Nanobody design against a Prevotella DUF4160 domain

A phenylalanine sits on a loop just beyond a hydrophobic strand in the target, a DUF4160 domain-containing protein from an unclassified Prevotella. The binder is a 122-residue nanobody. All structures and binding outcomes here come from computation, and none has been measured in a laboratory.

Target sequence: MPTLFIIFGFRFMFYSNDHTPIHIHVIKDGCEAKYNVEPVELVFNHGFKRHDLSLIESIVLENKEIIIERWHSYFNK

Starting nanobody: QVQLQESGGGLVQAGGSLRLSCAASGTLGGINAMGWYRQAPGKERELVAGIDTGGFIVYADSVKGRFTISRDNAKNTVYLQMNSLKPEDTAVYYCAVEEADAESYLRQILYWGQGTQVTVSS

The two are predicted to dock like this:
């Protein structure tokens, strides 16, 4: 699975399935979360604590347009 | 091998501003992030702000709205504009550069600066 962004311990990536809504996975220290991006919404959380999820949501919100552009480019849609 | 040169720290009154800079020498891989951590006495080192080559940004909640990170990719230099400084911002600030390992996408290589003291007096 390709890593799309690395930002100080967080790995943000798209998995091979391209189903809508647009979504991104976040991995750090054996924890994983999945966020929809339109709108930004937590889909599932495996191991991240509330503080980490708040930071991750903030990152996705701050970078929403870049994530969407990269999603379309990655899946050629 | 990447080496980091930090500058811009010092003593400032609360409400004041400082600008930190950090230049990376050597060649960075295509996927990298540059940014700042800080460590106050008796506390753990914490991420302050980071920015990747494409403009993907993170801020710690404690600095959002007061600090602005930017980078000059041509100079491999990252800047942290620190406004509305508070005594609780007092710490050693470490420039950090993270790049993806070319042989393992699951590993990051992390480089550290020497650290610069920022002291905010009340």
């Amino acid at each position: 699975m390709p890593t799309l962004f690395i930002i100080f311990g967080f790995r943000f990536m798209f998995y091979s399935n391209d189903h809508t809504p647009i979504h991104i996975h976040v991995i750090k220290d054996g924890c994983e979360a999945k966020y929809n991006v339109e709108p930004v919404e937590l889909v599932f959380n495996h191991g991240f604590k509330r503080h980490d999820l708040s930071l991750i949501e903030s990152i996705v919100l701050e970078n929403k347009e870049i994530i969407i552009e990269r999603w379309h480019s990655y899946f050629n849609k | 091998q990447v080496q980091l040169q930090e500058s811009g720290g010092g003593l400032v009154q609360a409400g004041g501003s400082l600008r930190l800079s950090c230049a990376a020498s050597g060649t960075l891989g295509g996927i990298n992030a540059m940014g700042w951590y800080r460590q106050a006495p008796g506390k753990e080192r914490e991420l302050v702000a980071g920015i990747d080559t494409g403009g993907f940004i993170v801020y710690a909640d404690s600095v959002k709205g007061r600090f602005t990170i930017s980078r000059d990719n041509a100079k491999n230099t990252v800047y942290l504009q620190m406004n509305s400084l508070k005594p609780e911002d007092t710490a050693v600030y470490y420039c950090a550069v993270e790049e993806a390992d070319a042989e393992s996408y699951l590993r990051q290589i992390l480089y550290w600066g020497q650290g610069t003291q920022v002291t905010v007096s009340s």

Numbering runs sequentially along each chain, without an antibody scheme. That phenylalanine is target F8, and at the start it is surrounded by binder A33, Y37, L47, A96, E98 and L110. CDR2 lies across the target's strand and a helix bearing I59 and N63, while CDR3 reaches target R11. Each variant is built on the incumbent, the best design so far, and compared with it.

G50A, in CDR2, gives a much poorer predicted binder. The glycine only grazes target I7 and F8, and with alanine the complex cannot be modelled reliably. There may be too little room here for even a methyl group.

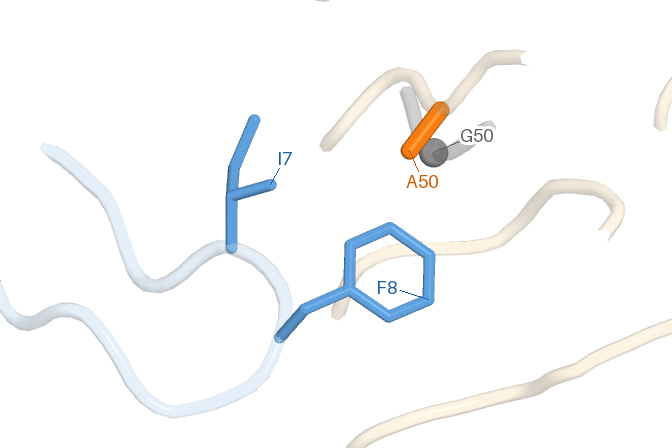
G50A beside target I7 and F8, with the old side chain in gray, the new one in orange and target residues in blue. Throughout, dashed lines are the polar contacts of just the one model drawn; only those that persist from model to model count as bonds in the text.

G55E/Y59F/Y105V leaves predicted binding about the same and is set aside. In CDR2, E55 stays as marginal as the glycine was, while F59 leans on target E62 and forms a backbone hydrogen bond to target S58. In CDR3, V105 replaces a backbone hydrogen bond to target R11 with nonpolar contact. Binder F56 trades target I7, F12 and I59 for L4 and I66, so gains and losses may cancel.

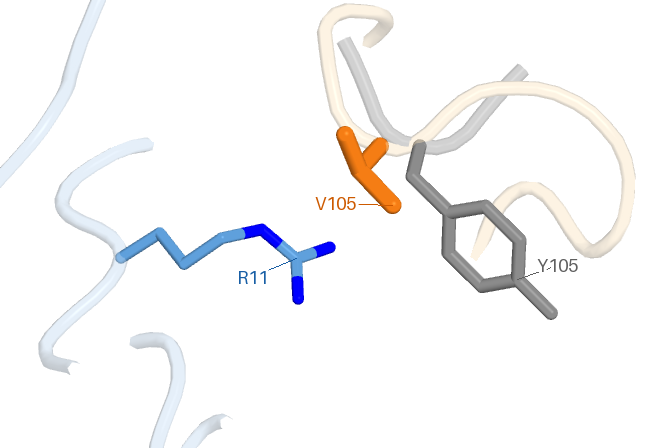
Y105V near target R11, with the old binder laid onto the new pose.

With I51T, the nanobody is a poorer predicted binder. Both side chains only brush the target at this CDR2 position, yet binder I31, F56 and L110 lose contact with target I6, F12 and F8, respectively. The isoleucine probably supports the nanobody's own structure in a way that a smaller, polar threonine cannot.

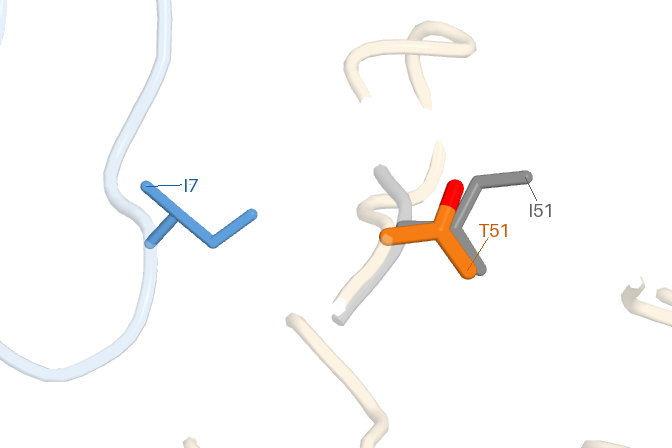
I51T near target I7.

A33N/I51V/Y105L makes a much poorer predicted binder, with no dependable model of the complex. A33, in CDR1, had rested against target I7 and F8, where a larger, polar asparagine is a plausible misfit. The changes at 51 and 105 could also be responsible.

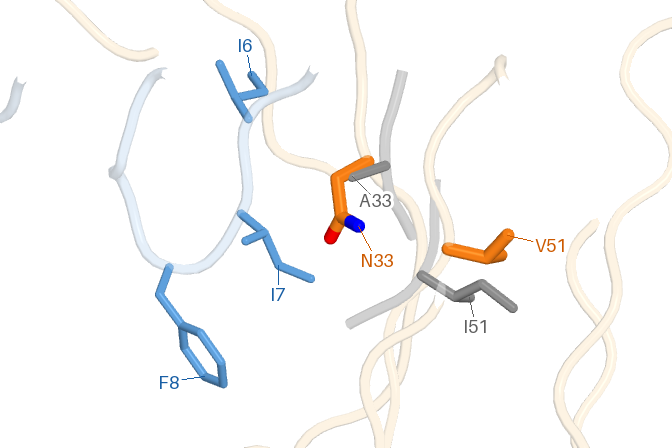
A33N and I51V with target I6, I7 and F8.

V58R also yields a much poorer predicted binder. The CDR2 valine fits against target I7 and I59, and the arginine variant has no credible placement. A long, charged side chain likely cannot be accommodated between those isoleucines.

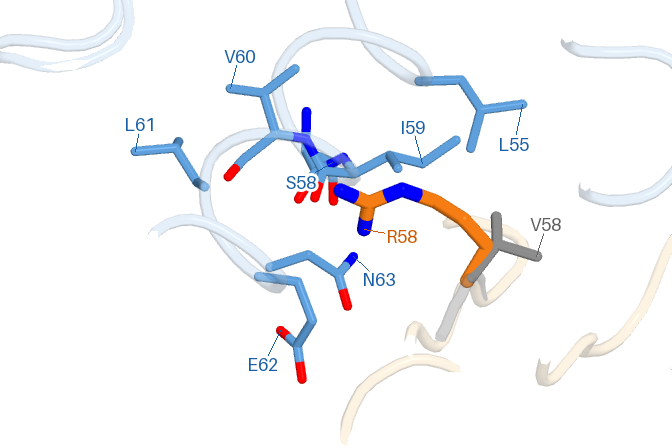
V58R by target residues L55 through N63, with the variant laid onto the earlier design's pose.

The CDR3 variant R107D/Q108E/I109T is a poorer predicted binder. The backbone hydrogen bond from position 107 to target R11 disappears. Q108 had lain against target I6 and R11, whereas E108 merely skims target G9, and position 109 makes no lasting contact in either form. Loosening around the target strand may outweigh new contacts along the helix, though no single change can be blamed.

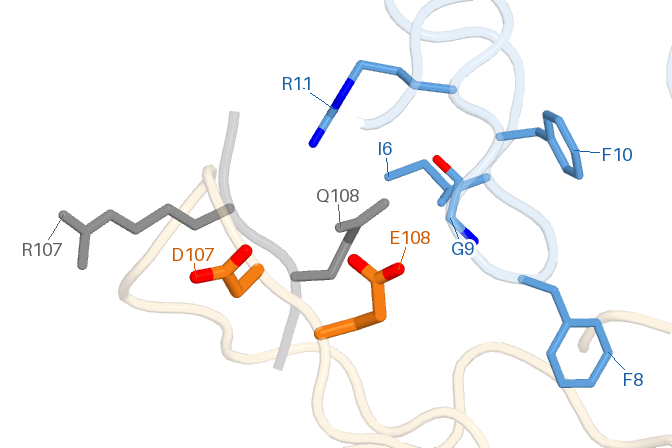
Q108E and R107D with target I6 and F8 through R11.

L106D, also in CDR3, produces a better predicted binder and becomes the incumbent. The leucine hardly reached target R11, and the aspartate has no consistent target contact. Meanwhile, the backbone hydrogen bond to R11 passes from binder R107 to D101. The benefit may be indirect, with an exposed hydrophobic group removed and the loop settling differently.

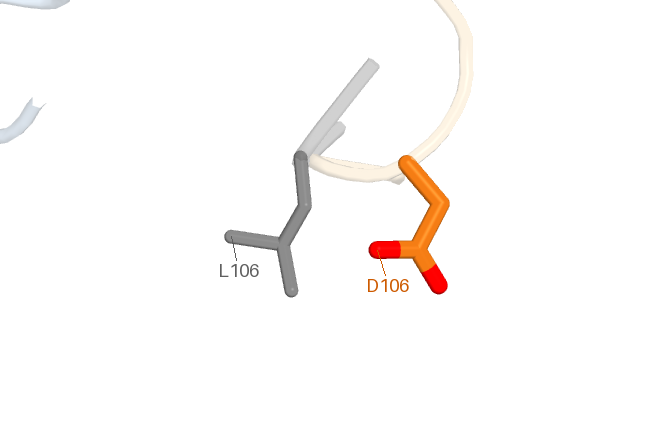
L106D, with the old binder laid onto the new pose and no target residue close enough to draw.

G50A on this new incumbent again gives a much poorer predicted binder. The glycine's light contact with target I7 and F8 gives way to an unreliable model, suggesting that the CDR3 change has freed no space here.

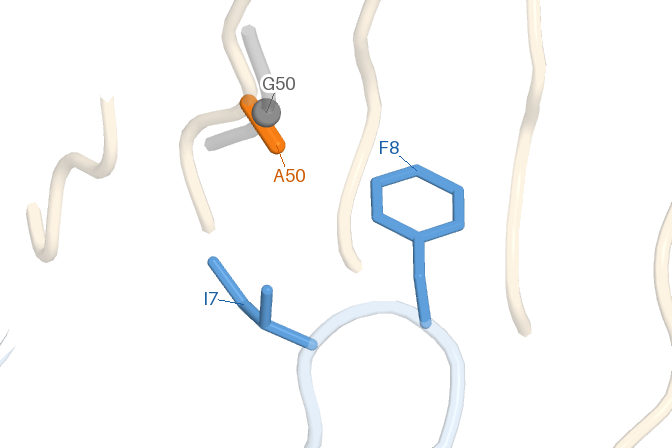
G50A next to target I7 and F8.

D52F/E98W/A102S is a much poorer predicted binder, and its position on the target is uncertain. It puts a large ring at CDR2 position 52, close to the target strand, and another in place of CDR3 E98, whose carboxylate hydrogen-bonds to the backbone of target F8 and G9. A102 had made a backbone hydrogen bond to target T3. Crowding and lost hydrogen bonds are both plausible, but cannot be separated.

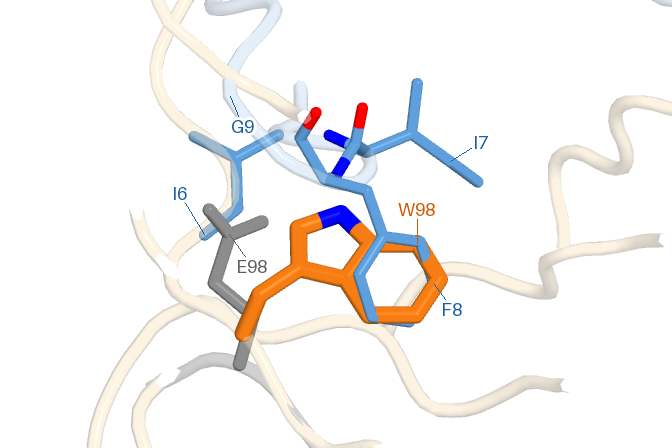
E98W with target I6 through G9, the variant laid onto the earlier design's pose.

Q108L alone results in a poorer predicted binder. The leucine meets target I6, where the incumbent's glutamine only skims target G9. Binder N32 gains a hydrogen bond to the I6 backbone, and L47 and Y59 engage the target helix. However, binder I31 and E98 leave I6, and K64 loses its hydrogen bond to target S58. The contacts do not clearly explain the net loss.

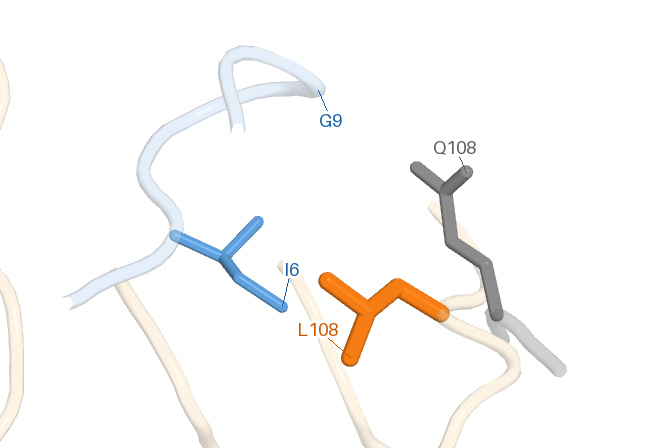
Q108L with target I6 and G9.

V58A/Q108L/I109T is a better predicted binder and takes over as incumbent. A58 keeps target I59 but releases I7, L108 lightly touches target I6 and G9, and T109 has no regular partner. Binder N32, L47 and Y59 make the same gains as with Q108L alone. Since that single change was unfavorable, V58A, I109T or the combination must make the difference. A smaller residue at 58 may let the binder sit more comfortably against the helix, but no variant isolates it.

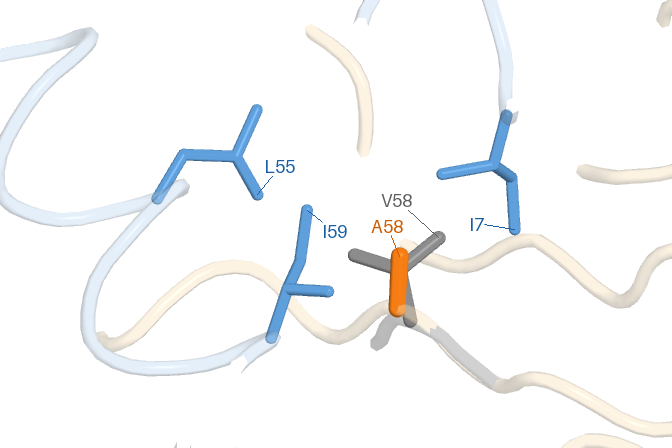
V58A with target I7, L55 and I59.

D52T gives a better predicted binder and is carried forward as well. The aspartate hovered at the edge of target F5, I6 and I7, while threonine sits firmly against I7. Removing a charge beside this hydrophobic strand and supplying a methyl group probably explains the gain.

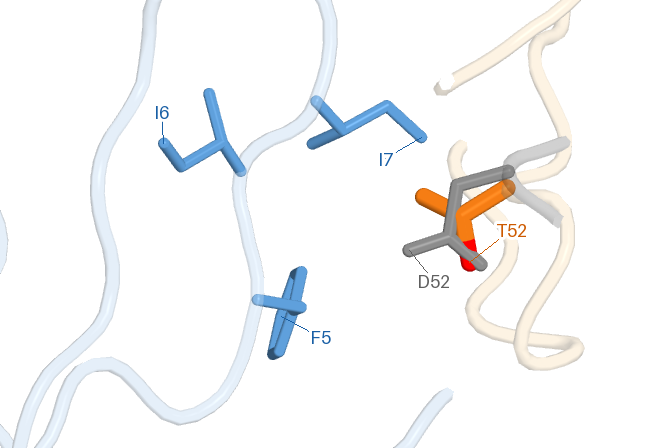
D52T beside target F5, I6 and I7.

With E98A, the design becomes a much poorer predicted binder. Alanine still touches target F8 but cannot hydrogen-bond to the backbone of F8 and G9. A new salt bridge between binder D106 and target R11 does not compensate, which suggests that the glutamate anchors the target loop.

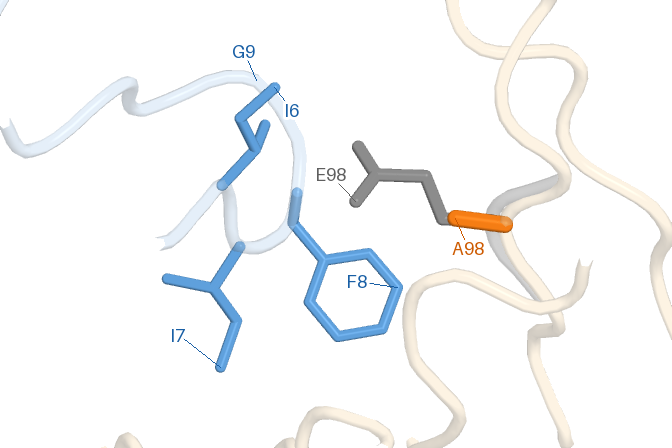
E98A with target I6 through G9.

A33G/Y59Q/L108M likewise makes a much poorer predicted binder. G33 scarcely reaches target F8. Q59 keeps the backbone hydrogen bond to target S58 but lacks the tyrosine's contact with target E62. M108 drops the contact with target I6 that leucine makes in the incumbent, and binder Y105 loses both I6 and R11. The damage may be spread across all three CDRs.

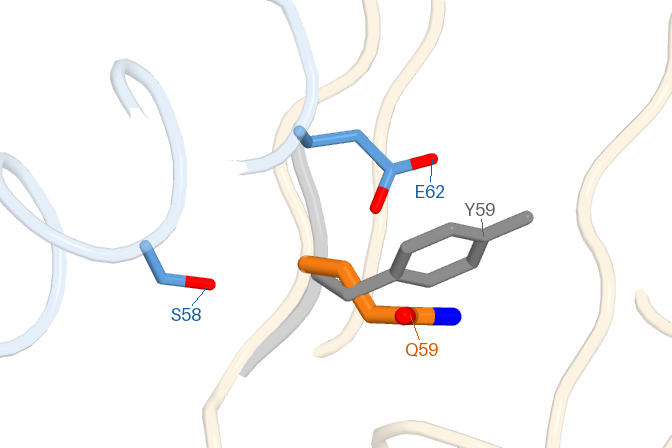
Y59Q with target S58 and E62.

E98M comes out as a much poorer predicted binder. Methionine reaches target I6 but gives up the hydrogen bonds to the target loop, and binder A33 and A96 lose F8. Taken with E98A, this suggests that the carboxylate matters and that a nonpolar side chain of similar length cannot replace it.

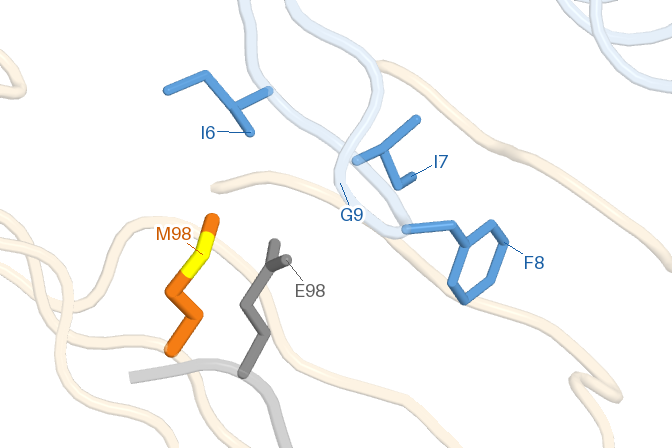
E98M with target I6 through G9.

G50A on the present incumbent is neither a better nor a poorer predicted binder to any clear degree, so glycine stays. Alanine now nestles against target I7 and F8, while binder L47 loses F8. The intervening changes, perhaps V58A or D52T nearby, seem to have made room for the methyl group. A substitution's effect can depend heavily on its neighbors.

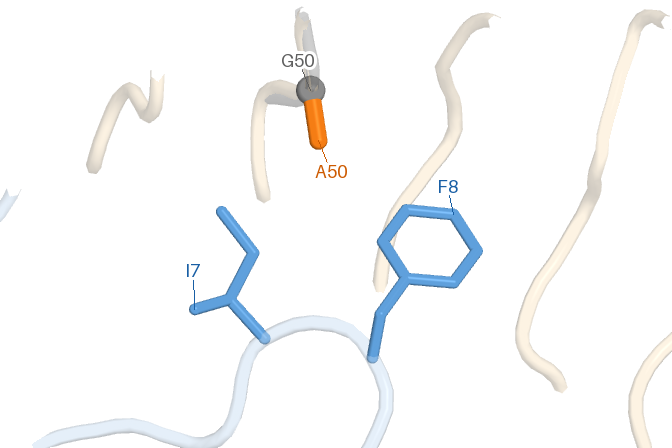
G50A with target I7 and F8.

The best design overall carries D52T/V58A/L106D/Q108L/I109T. It is a much better predicted binder than the start, and its interface is modelled with confidence.

Final nanobody: QVQLQESGGGLVQAGGSLRLSCAASGTLGGINAMGWYRQAPGKERELVAGITTGGFIAYADSVKGRFTISRDNAKNTVYLQMNSLKPEDTAVYYCAVEEADAESYDRLTLYWGQGTQVTVSS

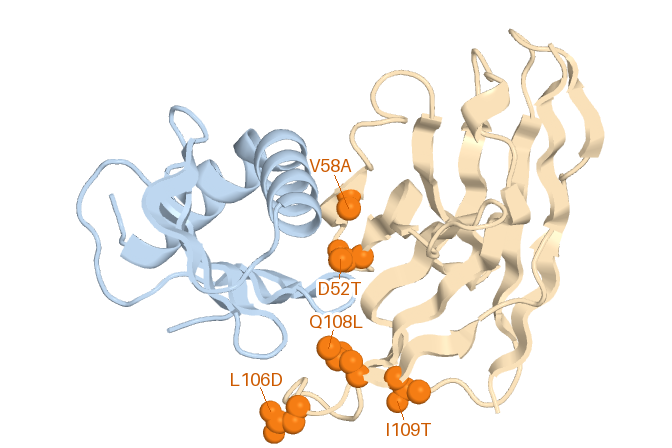
The whole final complex, with the target in pale blue, the binder in pale orange and side chains that differ from the start as orange spheres.

The predictions favor a close-fitting, largely hydrophobic cradle for target F8, formed by binder A33, Y37, L47, A96 and L110, with E98 hydrogen-bonding to the backbone of target F8 and G9. Along the target strand, they favor a compact, uncharged residue such as binder T52 against I7, while Y105 and L108 cover I6 and N32 bonds to its backbone. Binder F56 bridges the strand and helix, A58 meets target I59, and the backbones of binder I57 and Y59 bond to target N63 and S58. Aspartate is preferred to leucine at binder position 106, even without steady contact.

The changes to avoid, on these predictions, are a nonpolar replacement for binder E98, a long charged residue at 58 and threonine at 51. Glycine is the safer choice at 50, and Q108L is favored only together with V58A/I109T.